The target is the Cdc25 phosphatase Ibp1 from Sordariomycetes.

Target sequence: MSRFTIANLPRMEVAALSEQLRTLQAPDNSIAVVDVRDGDHIGGHIKGSKWVPSHQFDAQLPTLLRQLENTQTVVFHCALSKQRGPSAALQYIRAREAEHGAASIAAPDSANMSARTDSNDQRTSELEGEAHQKYTPVAQKVCVLRGGFSKWQEAHGTDERLTEAYVKDLWEDY

Starting minibinder sequence: SRDLYFFHLLIAIYNIIMNIRREAEEKVAKSGSEEEKKRIQEEARAQKKIYRELWLESIKLHDQ

The predicted pose of the binder on its target:
Amino acid sequence: MSRFTIANLPRMEVAALSEQLRTLQAPDNSIAVVDVRDGDHIGGHIKGSKWVPSHQFDAQLPTLLRQLENTQTVVFHCALSKQRGPSAALQYIRAREAEHGAASIAAPDSANMSARTDSNDQRTSELEGEAHQKYTPVAQKVCVLRGGFSKWQEAHGTDERLTEAYVKDLWEDY
Amino acid sequence: SRDLYFFHLLIAIYNIIMNIRREAEEKVAKSGSEEEKKRIQEEARAQKKIYRELWLESIKLHDQ
């Protein structure tokens, strides 16, 4: 889709993600983290993240779409969030829009802002009368974690509430 | 495959780093002075840094 490029994908800062993860409550459909690292997943990962290796992403994408159908915010990352993470986010966005329409993804420039209040709000209100359907799409925010796991571990690698399986010796500069 | 090669390379680097730590700990345990302990730890840190840089460079190449 022409709305999204590598350059205009919304980015989320590490501090913003960690704050959201600290405040998760049940039910926890507010945010999901998708880690697309391959063999470089060793050395630690964000606690609760879904590991979907980039070399398997095409095959796992249909399952991922189902698992995240009603999630409000989806955050993709890789080691540095320069290539694999943004590419996976674009593939995911395109597949979700193909299945549920362009309104199923929040616009790229307004991902950090309130939903726009233009004429589409009236049609959203009409759809609430049909909210009993199992797979009612939401305008999902899809973004990329800036700096990837490399930057995440600098801030939170040793915090066991936020990072799992951390191997300090791989990251320590001493 | 490229993904299998990448995985094995990172495992090899991980094992090298862990061995450097283990050997430094053994040398520190045998050391009789704080100056020798400091030298051993600084040498191990420098060695681990080389392999961490290789690890990062391997990730960058894999992204291409």
């Amino acid at each position: 889709m022409s709305r999204f490029t590598i350059a205009n994908l919304p980015r989320m800062e590490v501090a913003a993600l960690s704050e959201q993860l600290r405040t998760l409550q049940a039910p926890d459909n507010s945010i999901a983290v998708v880690d697309v690292r391959d063999g470089d997943h060793i050395g630690g990962h964000i606690k609760g993240s879904k590991w979907v290796p980039s070399h398997q992403f095409d095959a796992q994408l249909p399952t991922l779409l189902r698992q995240l159908e009603n999630t409000q915010t989806v955050v993709f990352h890789c080691a540095l969030s320069k290539q694999r993470g943004p590419s996976a986010a674009l593939q995911y966005i395109r597949a979700r829009e193909a299945e549920h329409g362009a309104a199923s993804i929040a616009a790229p420039d307004s991902a950090n802002m309130s939903a726009r209040t233009d004429s589409n709000d009236q049609r959203t209100s009409e759809l609430e009368g049909e909210a009993h359907q199992k797979y009612t799409p939401v305008a999902q925010k899809v973004c990329v974690l800036r700096g990837g796991f490399s930057k995440w571990q600098e801030a939170h690698g040793t915090d066991e509430r936020l990072t799992e399986a951390y191997v300090k010796d791989l990251w320590e500069d001493y | 495959s490229r993904d299998l090669y990448f995985f094995h390379l990172l495992i090899a680097i991980y094992n090298i780093i862990m061995n450097i730590r283990r050997e430094a700990e053994e040398k520190v345990a045998k050391s009789g002075s704080e100056e020798e302990k400091k030298r051993i730890q600084e040498e191990a840190r420098a060695q681990k840094k080389i392999y961490r840089e290789l690890w990062l460079e391997s990730i960058k190449l894999h992204d291409q």

All structures and binding effects described here come from computation, and none has been measured.

The first candidate is R45Q+H62N, both in the binder's second helix. R45 lies against target Y174 and hydrogen-bonds to its backbone, while H62 hydrogen-bonds to target D38 and rests on target R84. Predicted affinity falls, and the starting sequence remains the working design. Q45 still meets Y174 but loses the hydrogen bond, and N62 only grazes its two partners. Either loss could be responsible.

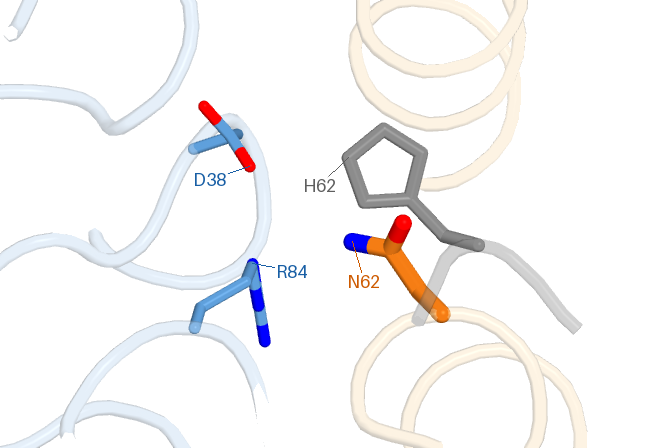
H62N beside target D38 and R84, with the old side chain in gray, the new one in orange and target residues in blue. Throughout, dashed lines are the polar contacts of just the one model drawn; the discussion ignores those that don't recur across predictions.

Candidate F6Y adds a hydroxyl to a first-helix ring that lies across target D38, G39 and D40. It scores below the working design. Y6 holds no steady contact with the target, and several contacts shift near the binder's C-terminus. The more polar ring may sit less well on this patch in the starting pose.

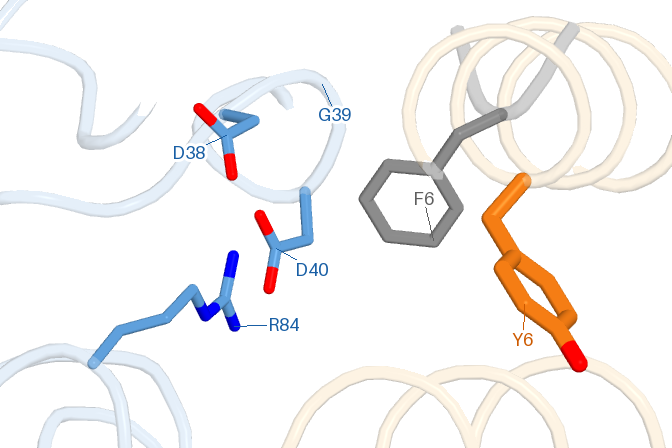
F6Y with target D38, G39, D40 and R84.

D63Y replaces an aspartate near the end of the second helix that touches target Q83 and forms a salt bridge with target R84. This candidate is expected to be a weaker binder. Y63 lies against R84 and hydrogen-bonds to both it and target D38, but neutral hydrogen bonds apparently do not make up for the lost charge pair.

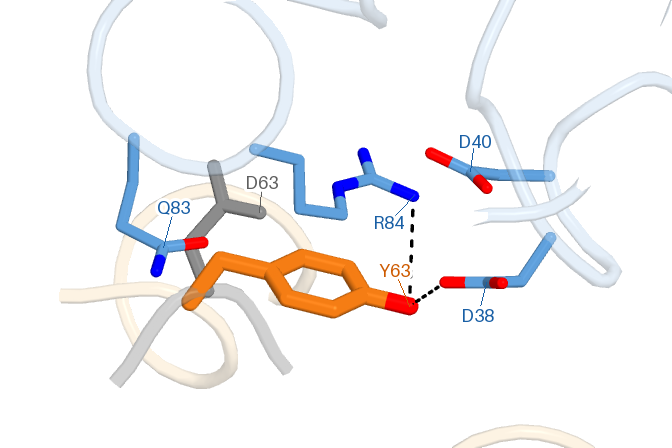
D63Y with target D38, D40, Q83 and R84.

In the first helix, R21F alters an arginine that lies along target D169 and forms a salt bridge with it. The result is inferior by the score. The candidate cannot be placed on the target with confidence, so its contacts are unknown. A phenyl ring offers a carboxylate neither charge nor a hydrogen-bond donor, which is a plausible cause.

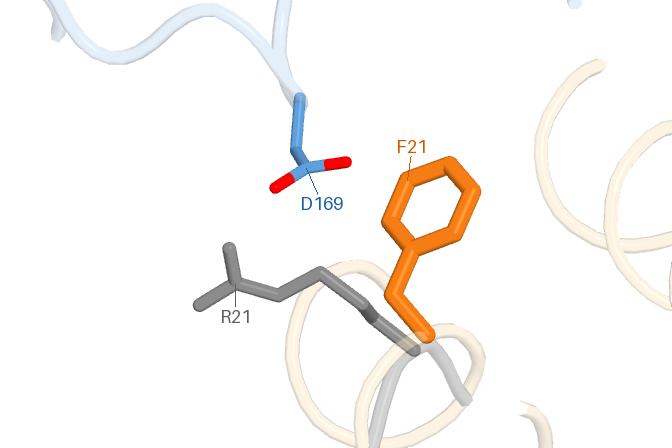
R21F laid onto the earlier design's pose, next to target D169.

N19S shortens a first-helix residue that has no steady target contact. Predicted affinity is essentially unchanged, and the change is not carried forward. S19 also stays clear of the target, as expected for a position outside the interface.

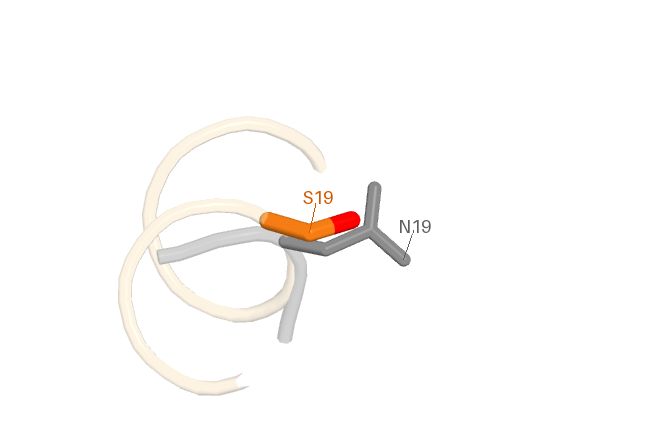
N19S, with no target residue close enough to be drawn.

Candidate F7I+K60I alters both helices. F7 rests on target G39, and K60 only brushes target L80. It scores below the working design, and no reliable bound arrangement emerges. A flat ring may cover the exposed backbone at a glycine better than a branched side chain does, but the effect of K60I cannot be separated out.

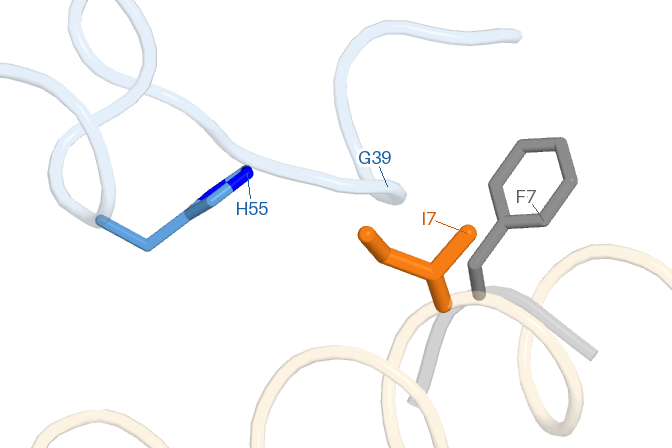
F7I with target G39 and H55.

E25D+I59L pairs two conservative changes. Binder E25 has no steady target contact, whereas I59, in the second helix, touches target D40 and A79. Predicted affinity rises, and this candidate becomes the working design. D25 remains away from the target, while L59 keeps D40 and trades A79 for target W171. Binder L56 also reaches W171, R45 gains a salt bridge with target D173, and F6 leaves target D38 and D40. Better hydrophobic packing around the tryptophan is the likely benefit, although neither change is tested alone.

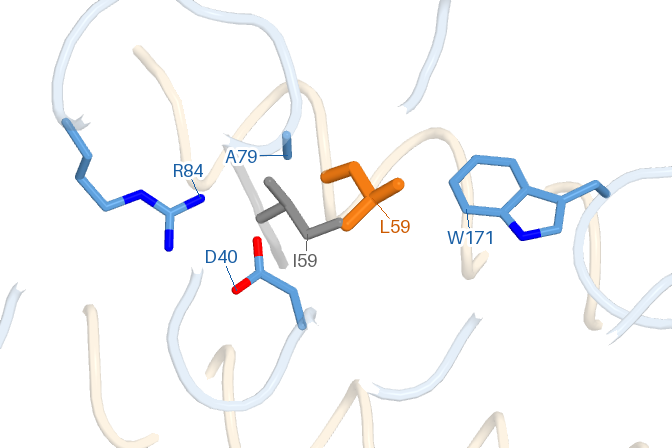
I59L with target D40, A79, R84 and W171.

The next candidate is I17E+L56I. In the first helix I17 lies against target D169, and in the second L56 lies against target W171. Predicted affinity falls sharply, and the placement of the binder becomes uncertain. A glutamate at position 17 would face a like charge on D169, and isoleucine's branching near the backbone could spoil the fit to W171. Both explanations are inferences from the earlier structure.

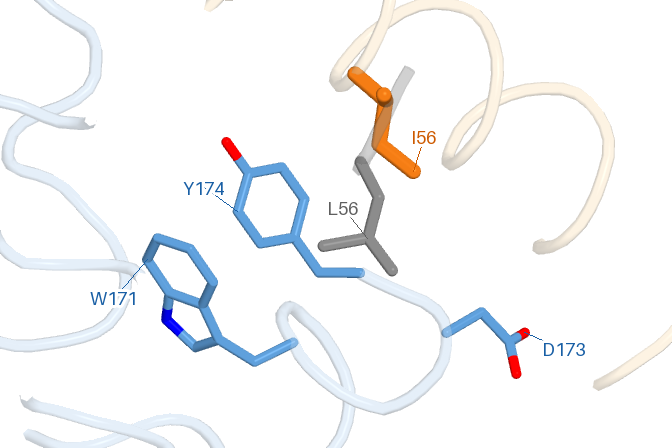
L56I with target W171, D173 and Y174.

R21E+D63Q changes two charged binder residues. R21 pairs with target D169, while D63 pairs with target R84 and now also touches target L80 and hydrogen-bonds to its backbone. The candidate scores far below the working design and has no dependable pose. One change reverses a charge beside D169 and the other removes the charge facing R84. Harm from both would agree with the earlier results for R21F and D63Y.

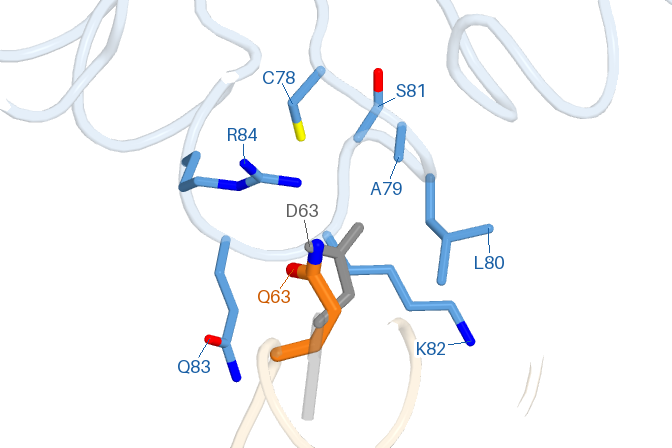
D63Q with the target's C78 to Q83 loop and R84.

H62N is now tried alone, in a background where the histidine hydrogen-bonds to target R84. The candidate is expected to be a stronger binder and becomes the working design. N62 makes only glancing contact with target D40 and R84, and binder I11 picks up target I42. These contacts do not clearly explain the gain. The result casts suspicion on R45Q in the first candidate, though the background there was different.

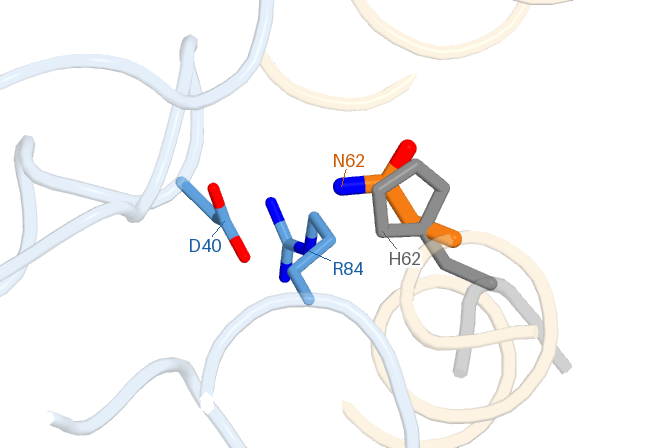
H62N with target D40 and R84.

R45Y+W55Y places two tyrosines in the second helix. R45 lies against target D173 and Y174 and forms a salt bridge with the aspartate, while W55 covers target L170 and W171. By the score, the candidate is greatly inferior, and its binding mode is unresolved. Tyrosine cannot supply arginine's charge and offers less nonpolar surface than tryptophan, so either change, or both, may be at fault.

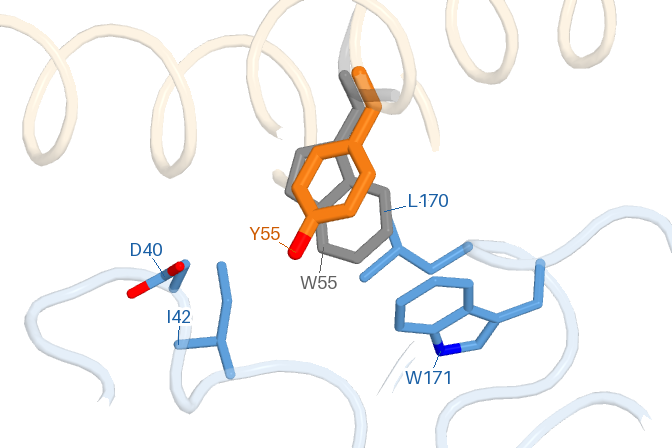
W55Y with target D40, I42, L170 and W171.

Candidate L10F+Y14R alters neighboring turns of the first helix. L10 touches target D40, and Y14 sits in a hydrophobic patch formed by target I42, V167 and L170. Predicted affinity falls. F10 spans target G39 as well as D40, whereas R14 keeps I42 and L170 but loses V167. A charged group in the nonpolar patch is the more likely problem, although this pair alone cannot establish that.

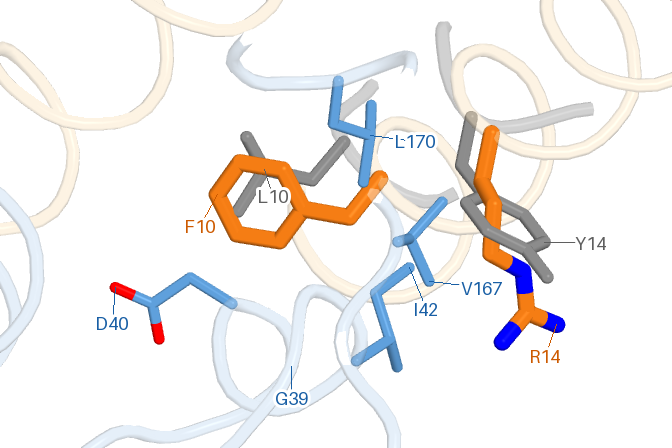
Y14R and L10F with target G39, D40, I42, V167 and L170.

R21K exchanges one positive side chain for another. At this stage binder R21 lies along target D169, forms a salt bridge with it and hydrogen-bonds to target Y174. The lysine version is expected to be a weaker binder. K21 still touches D169 but makes neither polar interaction, and a new salt bridge from binder K49 to target D173 does not compensate. The position seems to need arginine's reach and multiple donors as well as its charge.

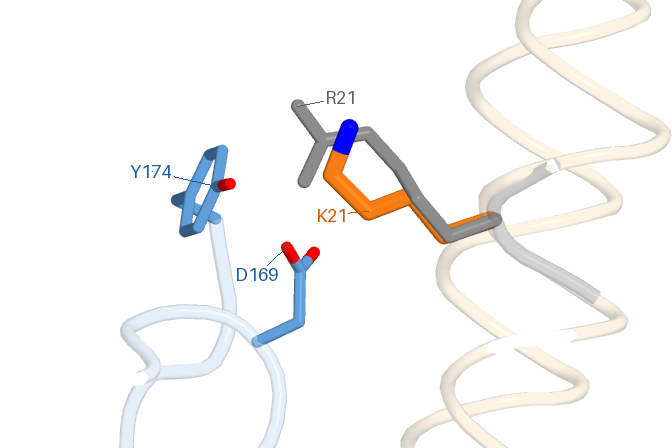
R21K with target D169 and Y174.

In the second helix, K48L+R52K alters two residues facing the target's C-terminal segment. K48 forms a salt bridge with target D169, and R52 runs along target L170, W171, E172 and D173. Predicted affinity falls steeply. L48 contacts target Y174 instead of D169. K52 hydrogen-bonds to the W171 backbone and pairs with D173, but no longer covers L170 or E172. The missing charge at D169 and the narrower coverage probably outweigh these additions, in unknown proportions.

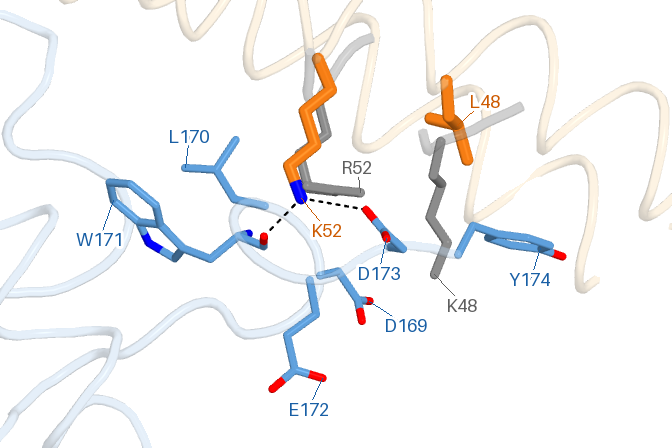
R52K and K48L with the target segment from D169 to Y174.

Y14K changes only the binder tyrosine that sits among target I42, V167 and L170. It scores below the working design. Like arginine before it, lysine retains I42 and L170 but loses V167. Together, the two results suggest that this patch suits a broad aromatic ring better than a flexible, charged chain.

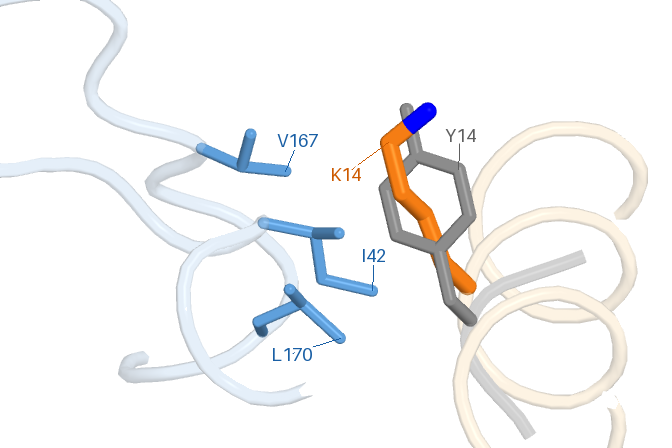
Y14K with target I42, V167 and L170.

L10F+K60E combines a change in each helix. L10 rests on target D40, and K60 rests on target L80. This candidate is superior by the score and becomes the working design. F10 covers both G39 and D40 of the target, while E60 keeps L80 and adds a salt bridge with target K82. Binder M18 also gains target V167 and D169. Wider coverage by the ring and the new charge pair are both plausible contributors, and the result further implicates Y14R in the earlier L10F pairing.

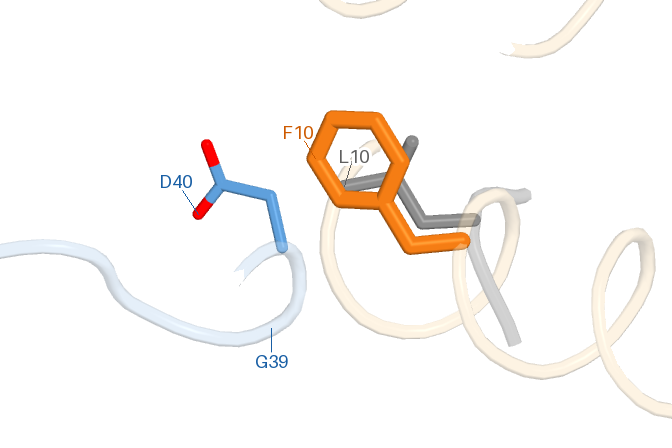
L10F with target G39 and D40.

Candidate F6Y+E60K revisits two binder positions. F6 now has no steady target contact, and E60 touches target L80 and pairs with target K82. The score is about level, so the working design is retained. Y6 also stays off the target, which may explain why a previously costly change is tolerated here. K60 keeps L80 but loses the salt bridge. Unless the two changes offset each other, that bridge adds little, and F10 is the likelier source of the preceding gain.

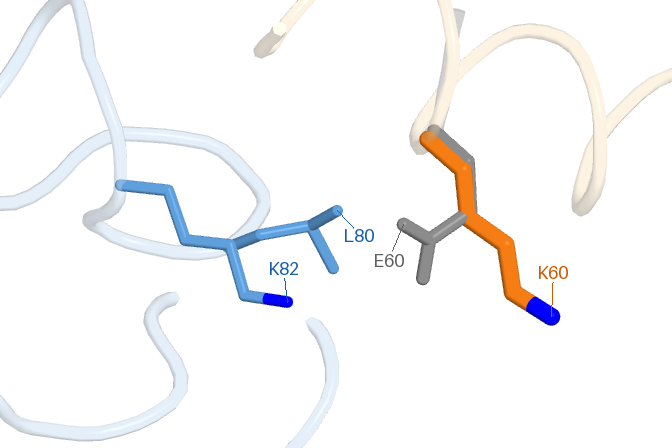
E60K with target L80 and K82.

K48Y+E60V removes two charges from the second helix, where K48 pairs with target D169 and E60 with target K82. The candidate is expected to be a much weaker binder. Y48 lies against target D169 and Y174, and V60 keeps target L80, but neither can form a salt bridge. Binder R45 also loses its bridge to target D173. Since the K82 pairing appeared dispensable, K48Y is the stronger suspect, consistent with the large drop in the candidate containing K48L.

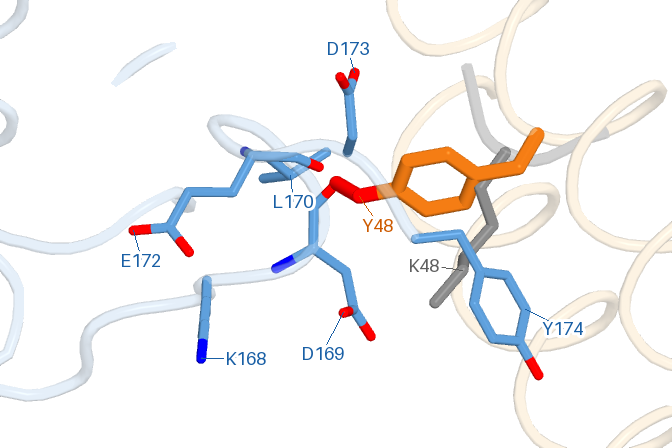
K48Y with the target segment K168 to L170 and residues E172 to Y174.

F10K+R21M alters two first-helix residues. F10 covers target G39 and D40, and R21 forms a salt bridge with target D169. Predicted affinity falls by a wide margin. K10 gains salt bridges with target D38 and D40, but leaves G39 and comes close to the like charge of target R84. M21 touches D169 without pairing with it, and binder R45 loses target D173. Losing R21 probably contributes, as in the other candidates that replace it, and the new bridges at position 10 do not rescue the design.

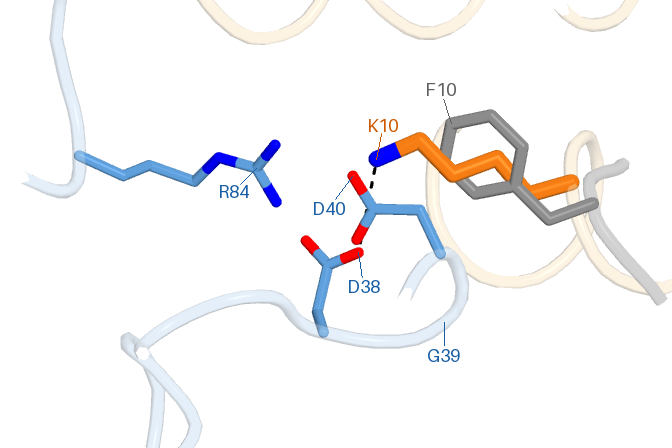
F10K with target D38, G39, D40 and R84.

The best design overall is the working design, which carries L10F+E25D+I59L+K60E+H62N. It scores far above the starting sequence, and its interface is modelled with confidence.

Final sequence: SRDLYFFHLFIAIYNIIMNIRREADEKVAKSGSEEEKKRIQEEARAQKKIYRELWLESLELNDQ

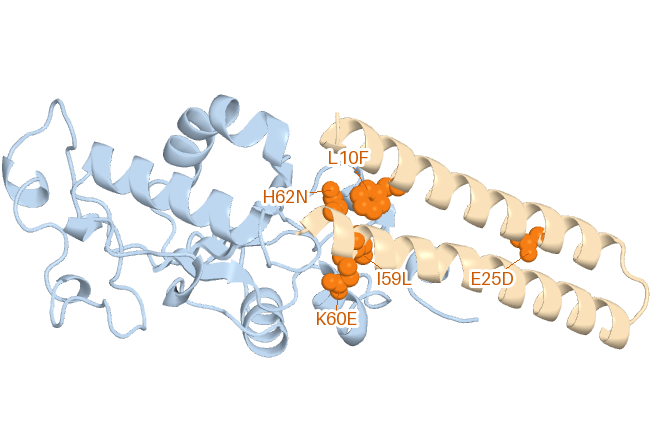
The final complex, with the target in pale blue, the binder in pale orange and side chains that differ from the start as orange spheres.

The predictions favor a binder that meets the target's acidic C-terminal segment with positive side chains. Binder R21 and K48 pair with target D169, and R45 and R52 pair with target D173. The evidence is clearest for arginine at position 21, where even lysine lowers predicted affinity. The other three are supported only by paired changes. At the far end of the interface, the predictions favor aspartate at binder position 63, opposite target R84.

Between these charged sites, the favored residues are aromatic or aliphatic. Binder F7 and F10 lie over target G39, with F10 extending to D40, and Y14 covers target I42 and V167. Binder W55, L56 and L59 gather around target W171, while I17 and M18 flank target D169. Asparagine is preferred to histidine at binder position 62 in the later background, for reasons the contacts leave unclear. Position 19 tolerates serine, and position 60 appears to accept either charge.

The predictions argue against putting a positive charge at binder position 14, placing acidic residues beside target D169, or trading the salt bridges to D169 and R84 for neutral contacts. They also caution against judging a change by new salt bridges alone, since several candidates gain one and still score lower.